Designing a minibinder against an Alkalibacterium XRE-family regulator

A phenylalanine on a loop is the most distinctive residue of this site, which continues along a helix bearing valines, leucines and charged side chains. The target is an XRE-family helix-turn-helix transcriptional regulator from Alkalibacterium, possibly just one domain of it. Every structure and binding outcome here is computed, not measured.

Target sequence: MIGERLKSLRKTKQQTQEDVAKSIGVSRAAYSHFENNRNEPDIEIIKKLSDHFQVSTDYILGSDIPSWATQEDVIEIEKILDENAKMTFGGEELNEEEREDVRQVLRASLWRKLQKKKVRDTNE

Starting binder, 82 residues: SEPERLAAMSYRELAEMLAAAAEDPRARREFLALHRRIRDVAREEGGEVGRRARARVEFILHLAPQLDPSLARELERIDREP

The two are predicted to dock like this:
């Protein structure tokens, strides 16, 4: 998933793989492997990509996990998602794509709700 | 037809509308009205259309508590109407 996001970012800036590779200090071949999901970039490479593209590391990772989230927040949100894994309703079973779609919508909503709660608690 | 359209709504779309209803009063009113229409299809239609509408009602009632307990109670109240 990271590879598709990197490719999109690069094409938006109308850059070559060589341009990005030079900026982050790797060979073009190594960068190509990141775009094709053959290799996972380590945290140092992710930071350099973040700086190069001017986006958060979370955006590069394609994660729905906000940069402000604690490990405890992640555990709690994932627990709620796991508890809501029921995918059969009225004798109709959601297929894998439908289940992932619903999970992504619920995840986004839960993170947004938690963010609003944290802002409210800070202002109180 | 409207019954067939309602019975064919995607689970993604329903989840997105539920999430919006949890946060926006206008979206909430619109979703409550939609839920009642789907519930009516589930009660009144036989065969595949009725079955699919019931599946969507069950999905809505399953997911709503995780988004907004107050919204979930309103949806349950509608489901219990005569």
């Amino acid at each position: 998933m990271i590879g598709e996001r990197l490719k999109s970012l690069r094409k938006t800036k109308q850059q070559t793989q060589e341009d990005v590779a030079k900026s982050i200090g790797v060979s073009r071949a190594a960068y190509s492997h990141f775009e094709n999901n053959r290799n996972e970039p380590d945290i140092e490479i992710i930071k350099k990509l973040s700086d190069h593209f001017q986006v958060s590391t979370d955006y590069i990772l394609g994660s729905d996990i906000p940069s402000w989230a604690t490990q405890e927040d992640v555990i709690e949100i994932e627990k709620i998602l796991d508890e809501n894994a029921k995918m059969t309703f009225g004798g109709e079973e959601l297929n894998e794509e439908e289940r992932e779609d619903v999970r992504q919508v619920l995840r986004a909503s839960l993170w947004r709700k938690l963010q609003k709660k944290k802002v409210r608690d800070t202002n109180e | 037809s409207e019954p067939e359209r309602l019975a064919a709504m995607s689970y993604r779309e329903l989840a997105e509308m539920l999430a919006a209803a949890a946060e926006d009063p206008r979206a909430r009113r619109e979703f409550l009205a939609l839920h009642r229409r789907i519930r009516d299809v589930a009660r009144e239609e036989g065969g595949e259309v009725g079955r699919r509408a019931r599946a969507r009602v069950e999905f809505i009632l399953h997911l709503a508590p995780q988004l907004d307990p107050s919204l979930a109670r309103e949806l349950e109240r509608i489901d219990r109407e005569p």

The binder meets the target with its second and fourth helices. Residues numbered 80 or higher below are the target's, and the rest are the binder's. Each round mutates the best design so far, called the parent.

1. We mutate Y to R at position 11, A to V at 55 and F to I at 59. Y11 hydrogen-bonds to E92 and lies against L94, A55 touches F89, and F59 contacts F89 and V102. With these mutations, the binder likely ranks far below the parent. No reliable bound arrangement emerges, so losing the aromatic rings is only a possible cause.

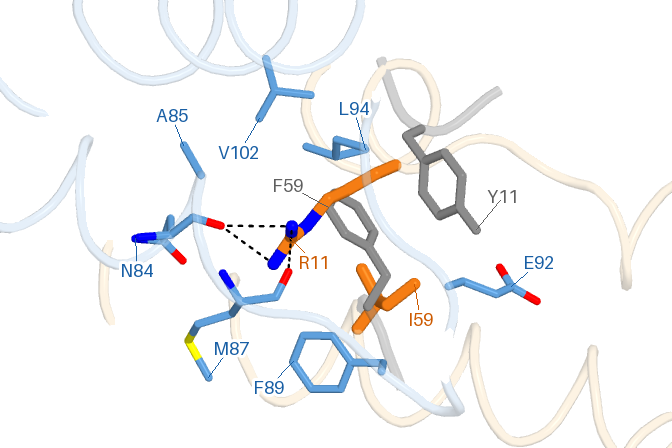
Y to R at 11 and F to I at 59 near target F89, E92, L94 and V102, with old side chains gray, new ones orange and target residues blue. Throughout, dashed lines are the polar contacts of just the one model drawn; the description keeps to bonds found in a majority of the models.

2. Next is R to S at position 52, where the arginine only grazes E92. In silico, affinity is on par with the parent, which stays. Serine hydrogen-bonds to E92, but Y11 packs less against that glutamate and the binder's acidic E48 comes near it. These effects may cancel.

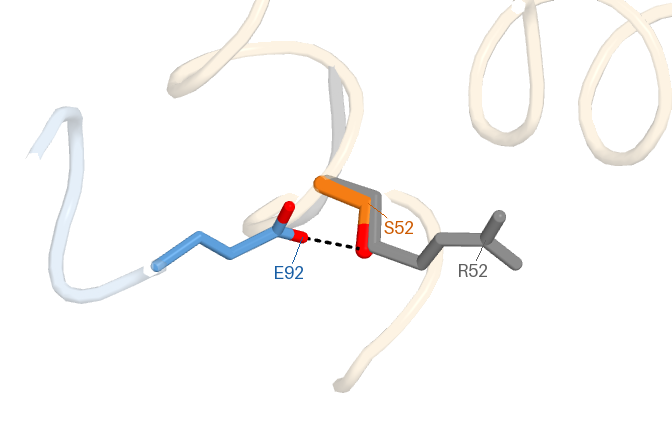
R to S at 52, with target E92.

3. This round combines E to R at position 16, R to E at 51 and A to F at 55. E16 rests on V105, R51 brushes G90 and A55 touches F89. Predicted binding is far lower. R16 hardly reaches V105, E51 has no lasting contact, and F55 spreads over F89, G90 and E92. The ring may crowd the loop, though any of the three could be responsible.

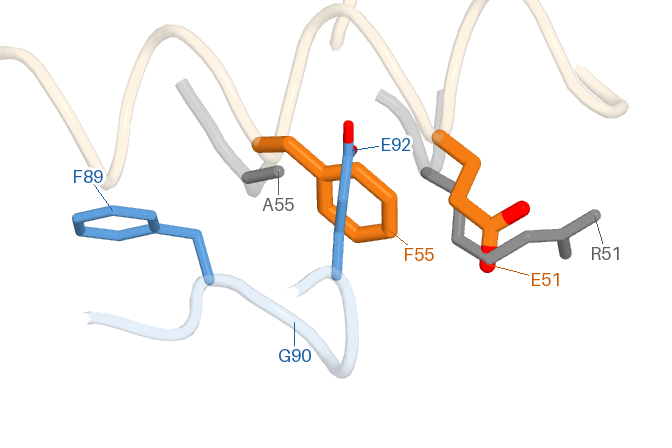
A to F at 55 and R to E at 51, with target F89, G90 and E92.

4. We change R to A at position 12, E to Y at 16 and F to Y at 59. R12 forms a salt bridge with D101, E16 touches V105, and F59 sits on F89 and V102. What we see in the prediction is much looser binding. The new residues keep the same neighbors, but the salt bridge is gone. That loss could be costly, as could a hydroxyl in the nonpolar spot at 59.

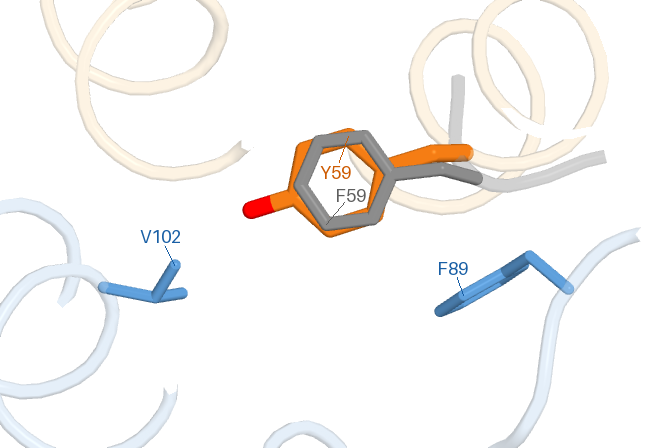
F to Y at 59, with target F89 and V102.

5. The mutations are Y to E at position 11, E to Y at 58 and F to M at 59. Y11 meets E92 and L94, E58 touches F89 and hydrogen-bonds to the G90 backbone, and F59 covers F89 and V102. The modelled binder grips the target far worse and has no trustworthy pose. An acid beside E92 could be repelled, but there are no contacts to check this against.

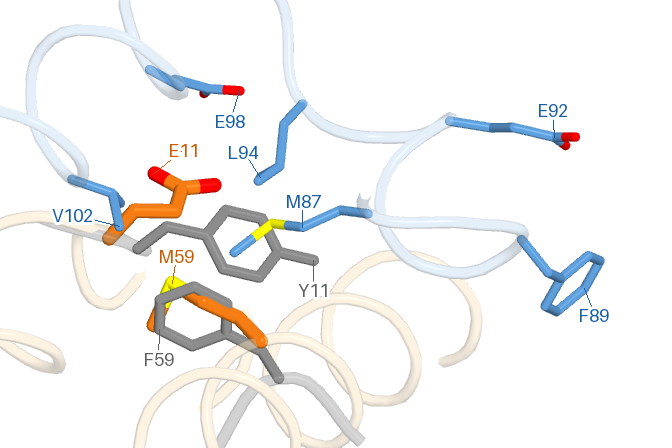
Y to E at 11 and F to M at 59, with target F89, E92, L94 and V102.

6. We try Q to L at position 66, where glutamine touches and hydrogen-bonds to N84. The binder likely ranks above the parent, and this variant becomes the new parent. Leucine still lies against N84, reaches L106, and hydrogen-bonds to K113 through its backbone. Covering nonpolar surface here seems worth more than glutamine's hydrogen bond.

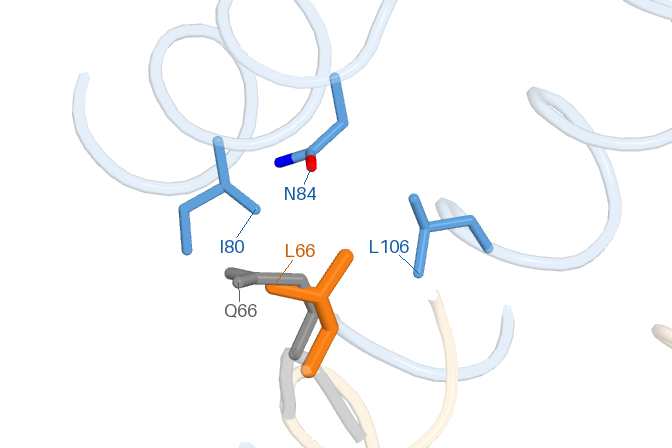
Q to L at 66, with target I80, N84 and L106.

7. Now come R to A at position 26, L to H at 63 and S to D at 70. L63 rests on L106, while the other two make no lasting target contact. In silico, affinity improves over the parent, and all three mutations are carried forward. H63 touches both F89 and L106, while A26 and D70 stay clear of the target. H62 shifts its hydrogen bond to the N84 backbone, and E23 loses its salt bridge with K116. Histidine spanning loop and helix is a plausible cause, though this round cannot separate the three.

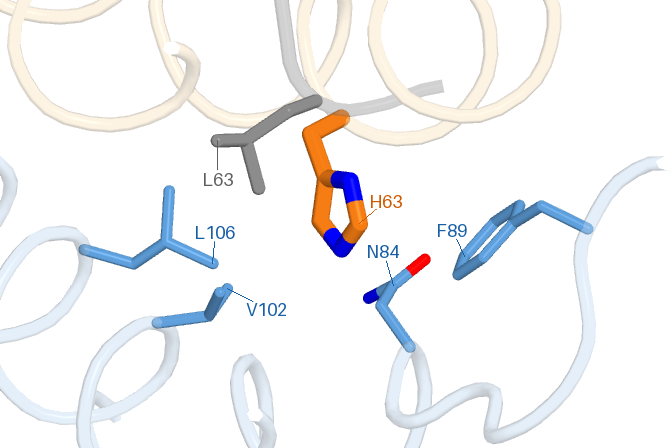
L to H at 63, with target N84, F89, V102 and L106.

8. We mutate E to K at position 16, E to L at 23 and L to R at 67. E16 touches V105, E23 hydrogen-bonds to S109 and pairs with R112, and L67 lies on L106 and L110. Computed binding is much lower. K16 stays on V105, L23 merely leans on R112, and R67 trades L110 for hydrogen bonds to S109 and, through its backbone, K113. Making the binder more positive near the basic R112, K113 and K116 probably hurts.

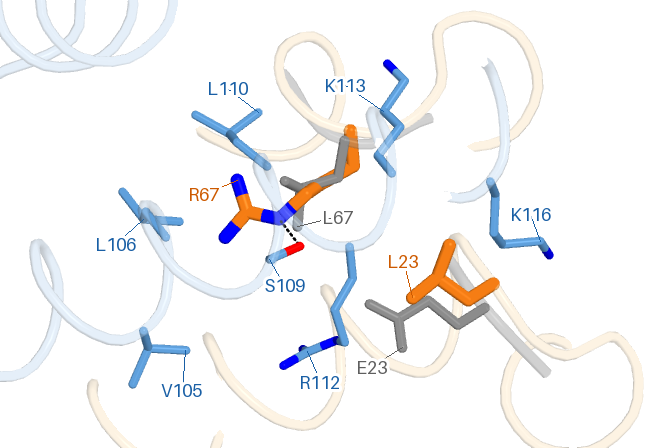
L to R at 67 and E to L at 23, with target L106, S109, L110 and R112.

9. Here we revert H to L at position 63, where histidine contacts F89 and L106. The prediction is looser binding. Leucine touches only L106, H62 loses its bond to the N84 backbone, and L67 leaves L110. E23 regains K116 and L66 regains L106, apparently without compensating. This isolates histidine as a contributor in round 7, perhaps because it reaches F89 and helps seat its neighbors.

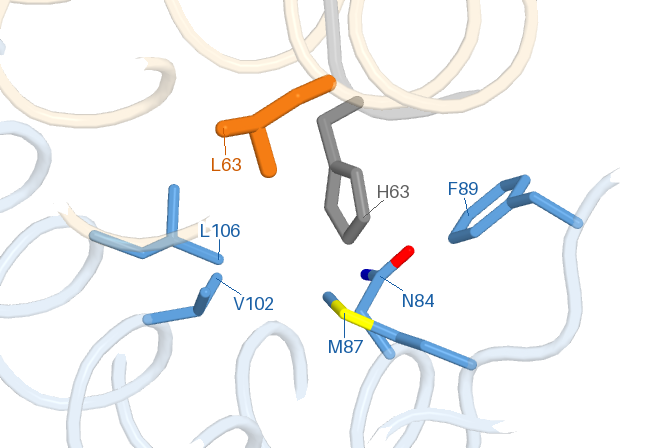
H to L at 63, with target N84, F89, V102 and L106.

10. This round has E to W at position 23, A to S at 55 and H to I at 63. E23 engages S109 and R112, A55 touches F89, and H63 spans F89 and L106. The binder is predicted to grip the target worse. W23 lies on R112 and K116 without a salt bridge, and S55 hydrogen-bonds to the F89 backbone. I63 misses F89, and H62 and L67 lose contacts as in round 9, so position 63 may explain part of the drop.

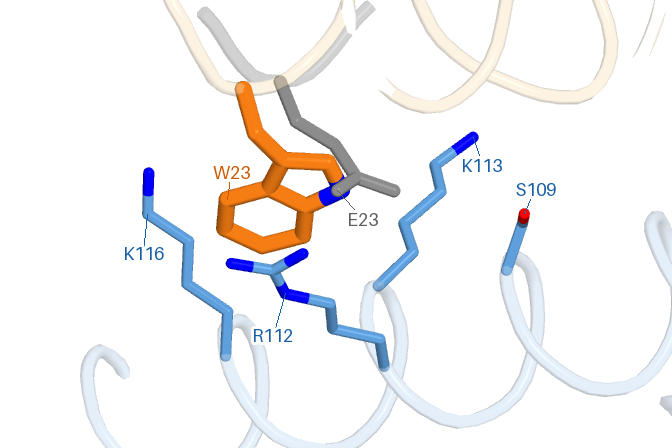
E to W at 23, with target S109, R112, K113 and K116.

11. We change E to P at position 16, a helical residue resting on V105. The binder likely ranks below the parent. Proline still touches V105, and R12 picks up E98, so the contacts do not explain the result. Proline lacks the backbone hydrogen a helix uses for bonding and may strain the second helix.

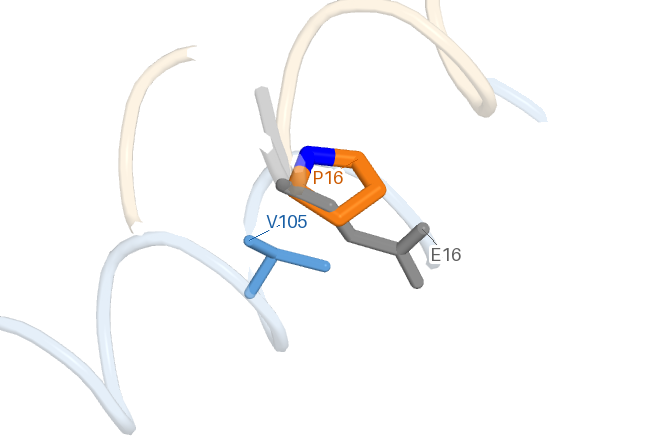
E to P at 16, with target V105.

12. We mutate Y to F at position 11, E to F at 23 and L to Y at 67. Y11 hydrogen-bonds to E92, E23 engages S109 and R112, and L67 covers L106 and L110. In silico, affinity declines. F11 keeps its packing without the hydrogen bond, F23 lies across R112, K113 and K116, and Y67 shifts from L110 toward S109. A55 loses F89 and H63 loses L106, suggesting that the bulkier residues unseat the fourth helix.

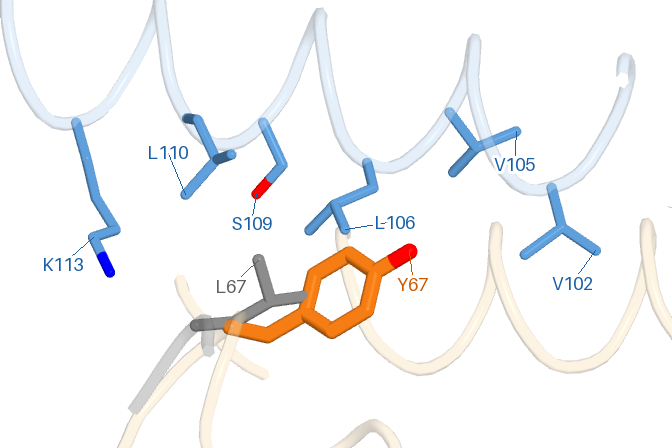
L to Y at 67, with target L106, S109, L110 and K113.

13. Next are E to R at position 23, A to D at 55 and H to R at 62. E23 pairs with R112, A55 touches F89, and H62 bonds to the N84 backbone while touching K86 and F89. Predicted binding is far lower. R23 now faces R112, D55 sits near E92, R62 finds no stable contact, and E58 loses its bond to G90. Charge repulsion and a weaker hold on the loop probably add up.

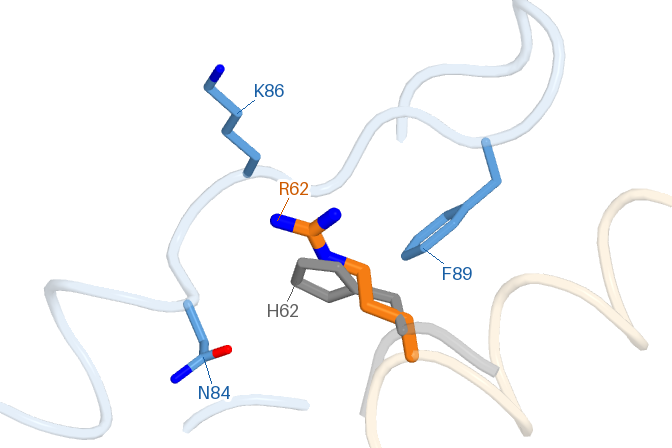
H to R at 62, with target N84, K86 and F89.

14. We try R to M at position 56, where arginine forms a salt bridge with E92. What we see in the model is steady binding, and the parent stays. Methionine makes no lasting target contact, and A55 takes over from Y11 in packing against E92. The bridge seems dispensable, perhaps because R52 also pairs with E92 in this parent.

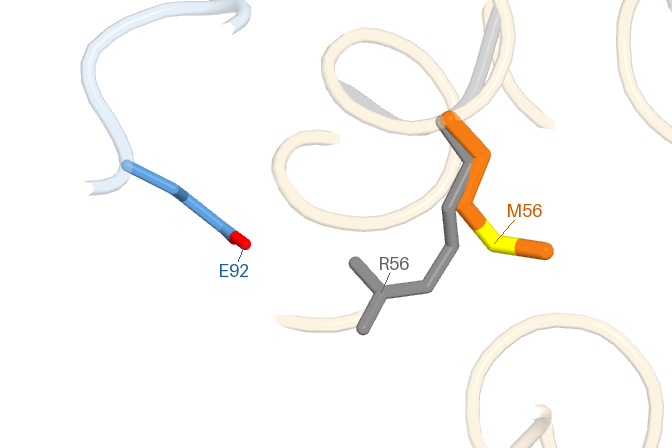
R to M at 56, with target E92.

15. The mutations are E to D at position 16, E to R at 23 and R to H at 52. E16 touches V105, E23 pairs with R112, and R52 pairs with E92. The binder is expected to grip the target worse. D16 keeps V105, H52 hydrogen-bonds to E92, R23 presses against the like-charged R112, and L67 loses L110. The charge reversal is the likeliest cause, though it is not tested alone.

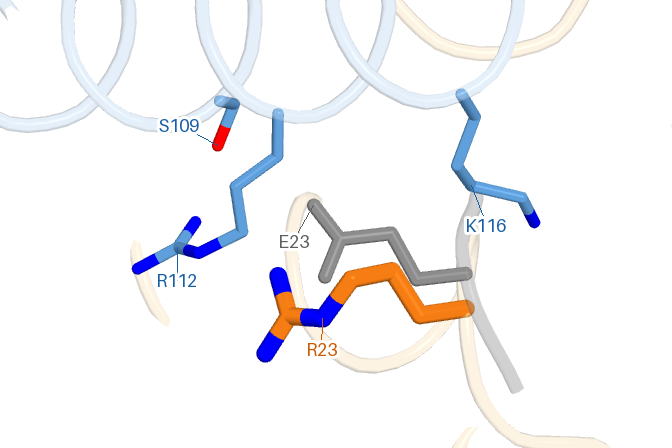
E to R at 23, with target S109, R112 and K116.

16. We mutate Y to F at position 11, A to M at 15 and A to L at 55. Y11 meets E92 and L94, A15 touches V105, and A55 touches F89. The binder likely ranks far below the parent. F11 moves from E92 toward E98, M15 reaches V102, V105 and L106, and L55 touches F89 and E93. R56 loses its salt bridge and H62 lets go of the N84 backbone and K86, so larger residues at the alanine positions may be displacing the binder.

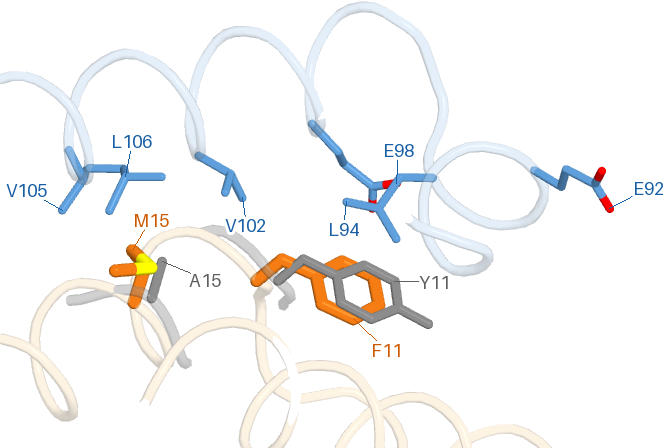
Y to F at 11 and A to M at 15, with target E92, L94, V102, V105 and L106.

The best design overall comes from round 7, with R to A at 26, L to H at 63, Q to L at 66 and S to D at 70. It is predicted to bind far better than the start, with a confidently modelled interface.

Final binder: SEPERLAAMSYRELAEMLAAAAEDPAARREFLALHRRIRDVAREEGGEVGRRARARVEFILHHAPLLDPDLARELERIDREP

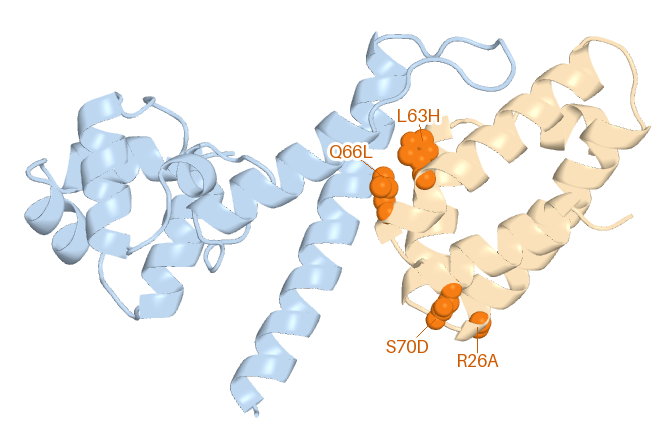
The final complex, with the target pale blue, the binder pale orange and side chains that differ from the start as orange spheres.

The predictions favor a binder that covers the target's F89 and the nonpolar strip of V102, V105, L106 and L110. The firmest evidence is for histidine at 63, spanning F89 and L106, and leucine at 66, beside N84. Proline at 16 is disfavored, while the arginines at 52 and 56 each seem replaceable.

The other preferences are less certain, because they come from combined mutations. The predictions favor keeping F59 and H62 against F89, L67 on the target's leucines, and small residues at 15 and 55. Around that core, they favor Y11 bonding to E92, E58 to the G90 backbone, R12 pairing with D101, and an acid at 23 facing R112. They argue against positive charge near R112, negative charge near E92, and bulk that adds contacts while displacing existing ones.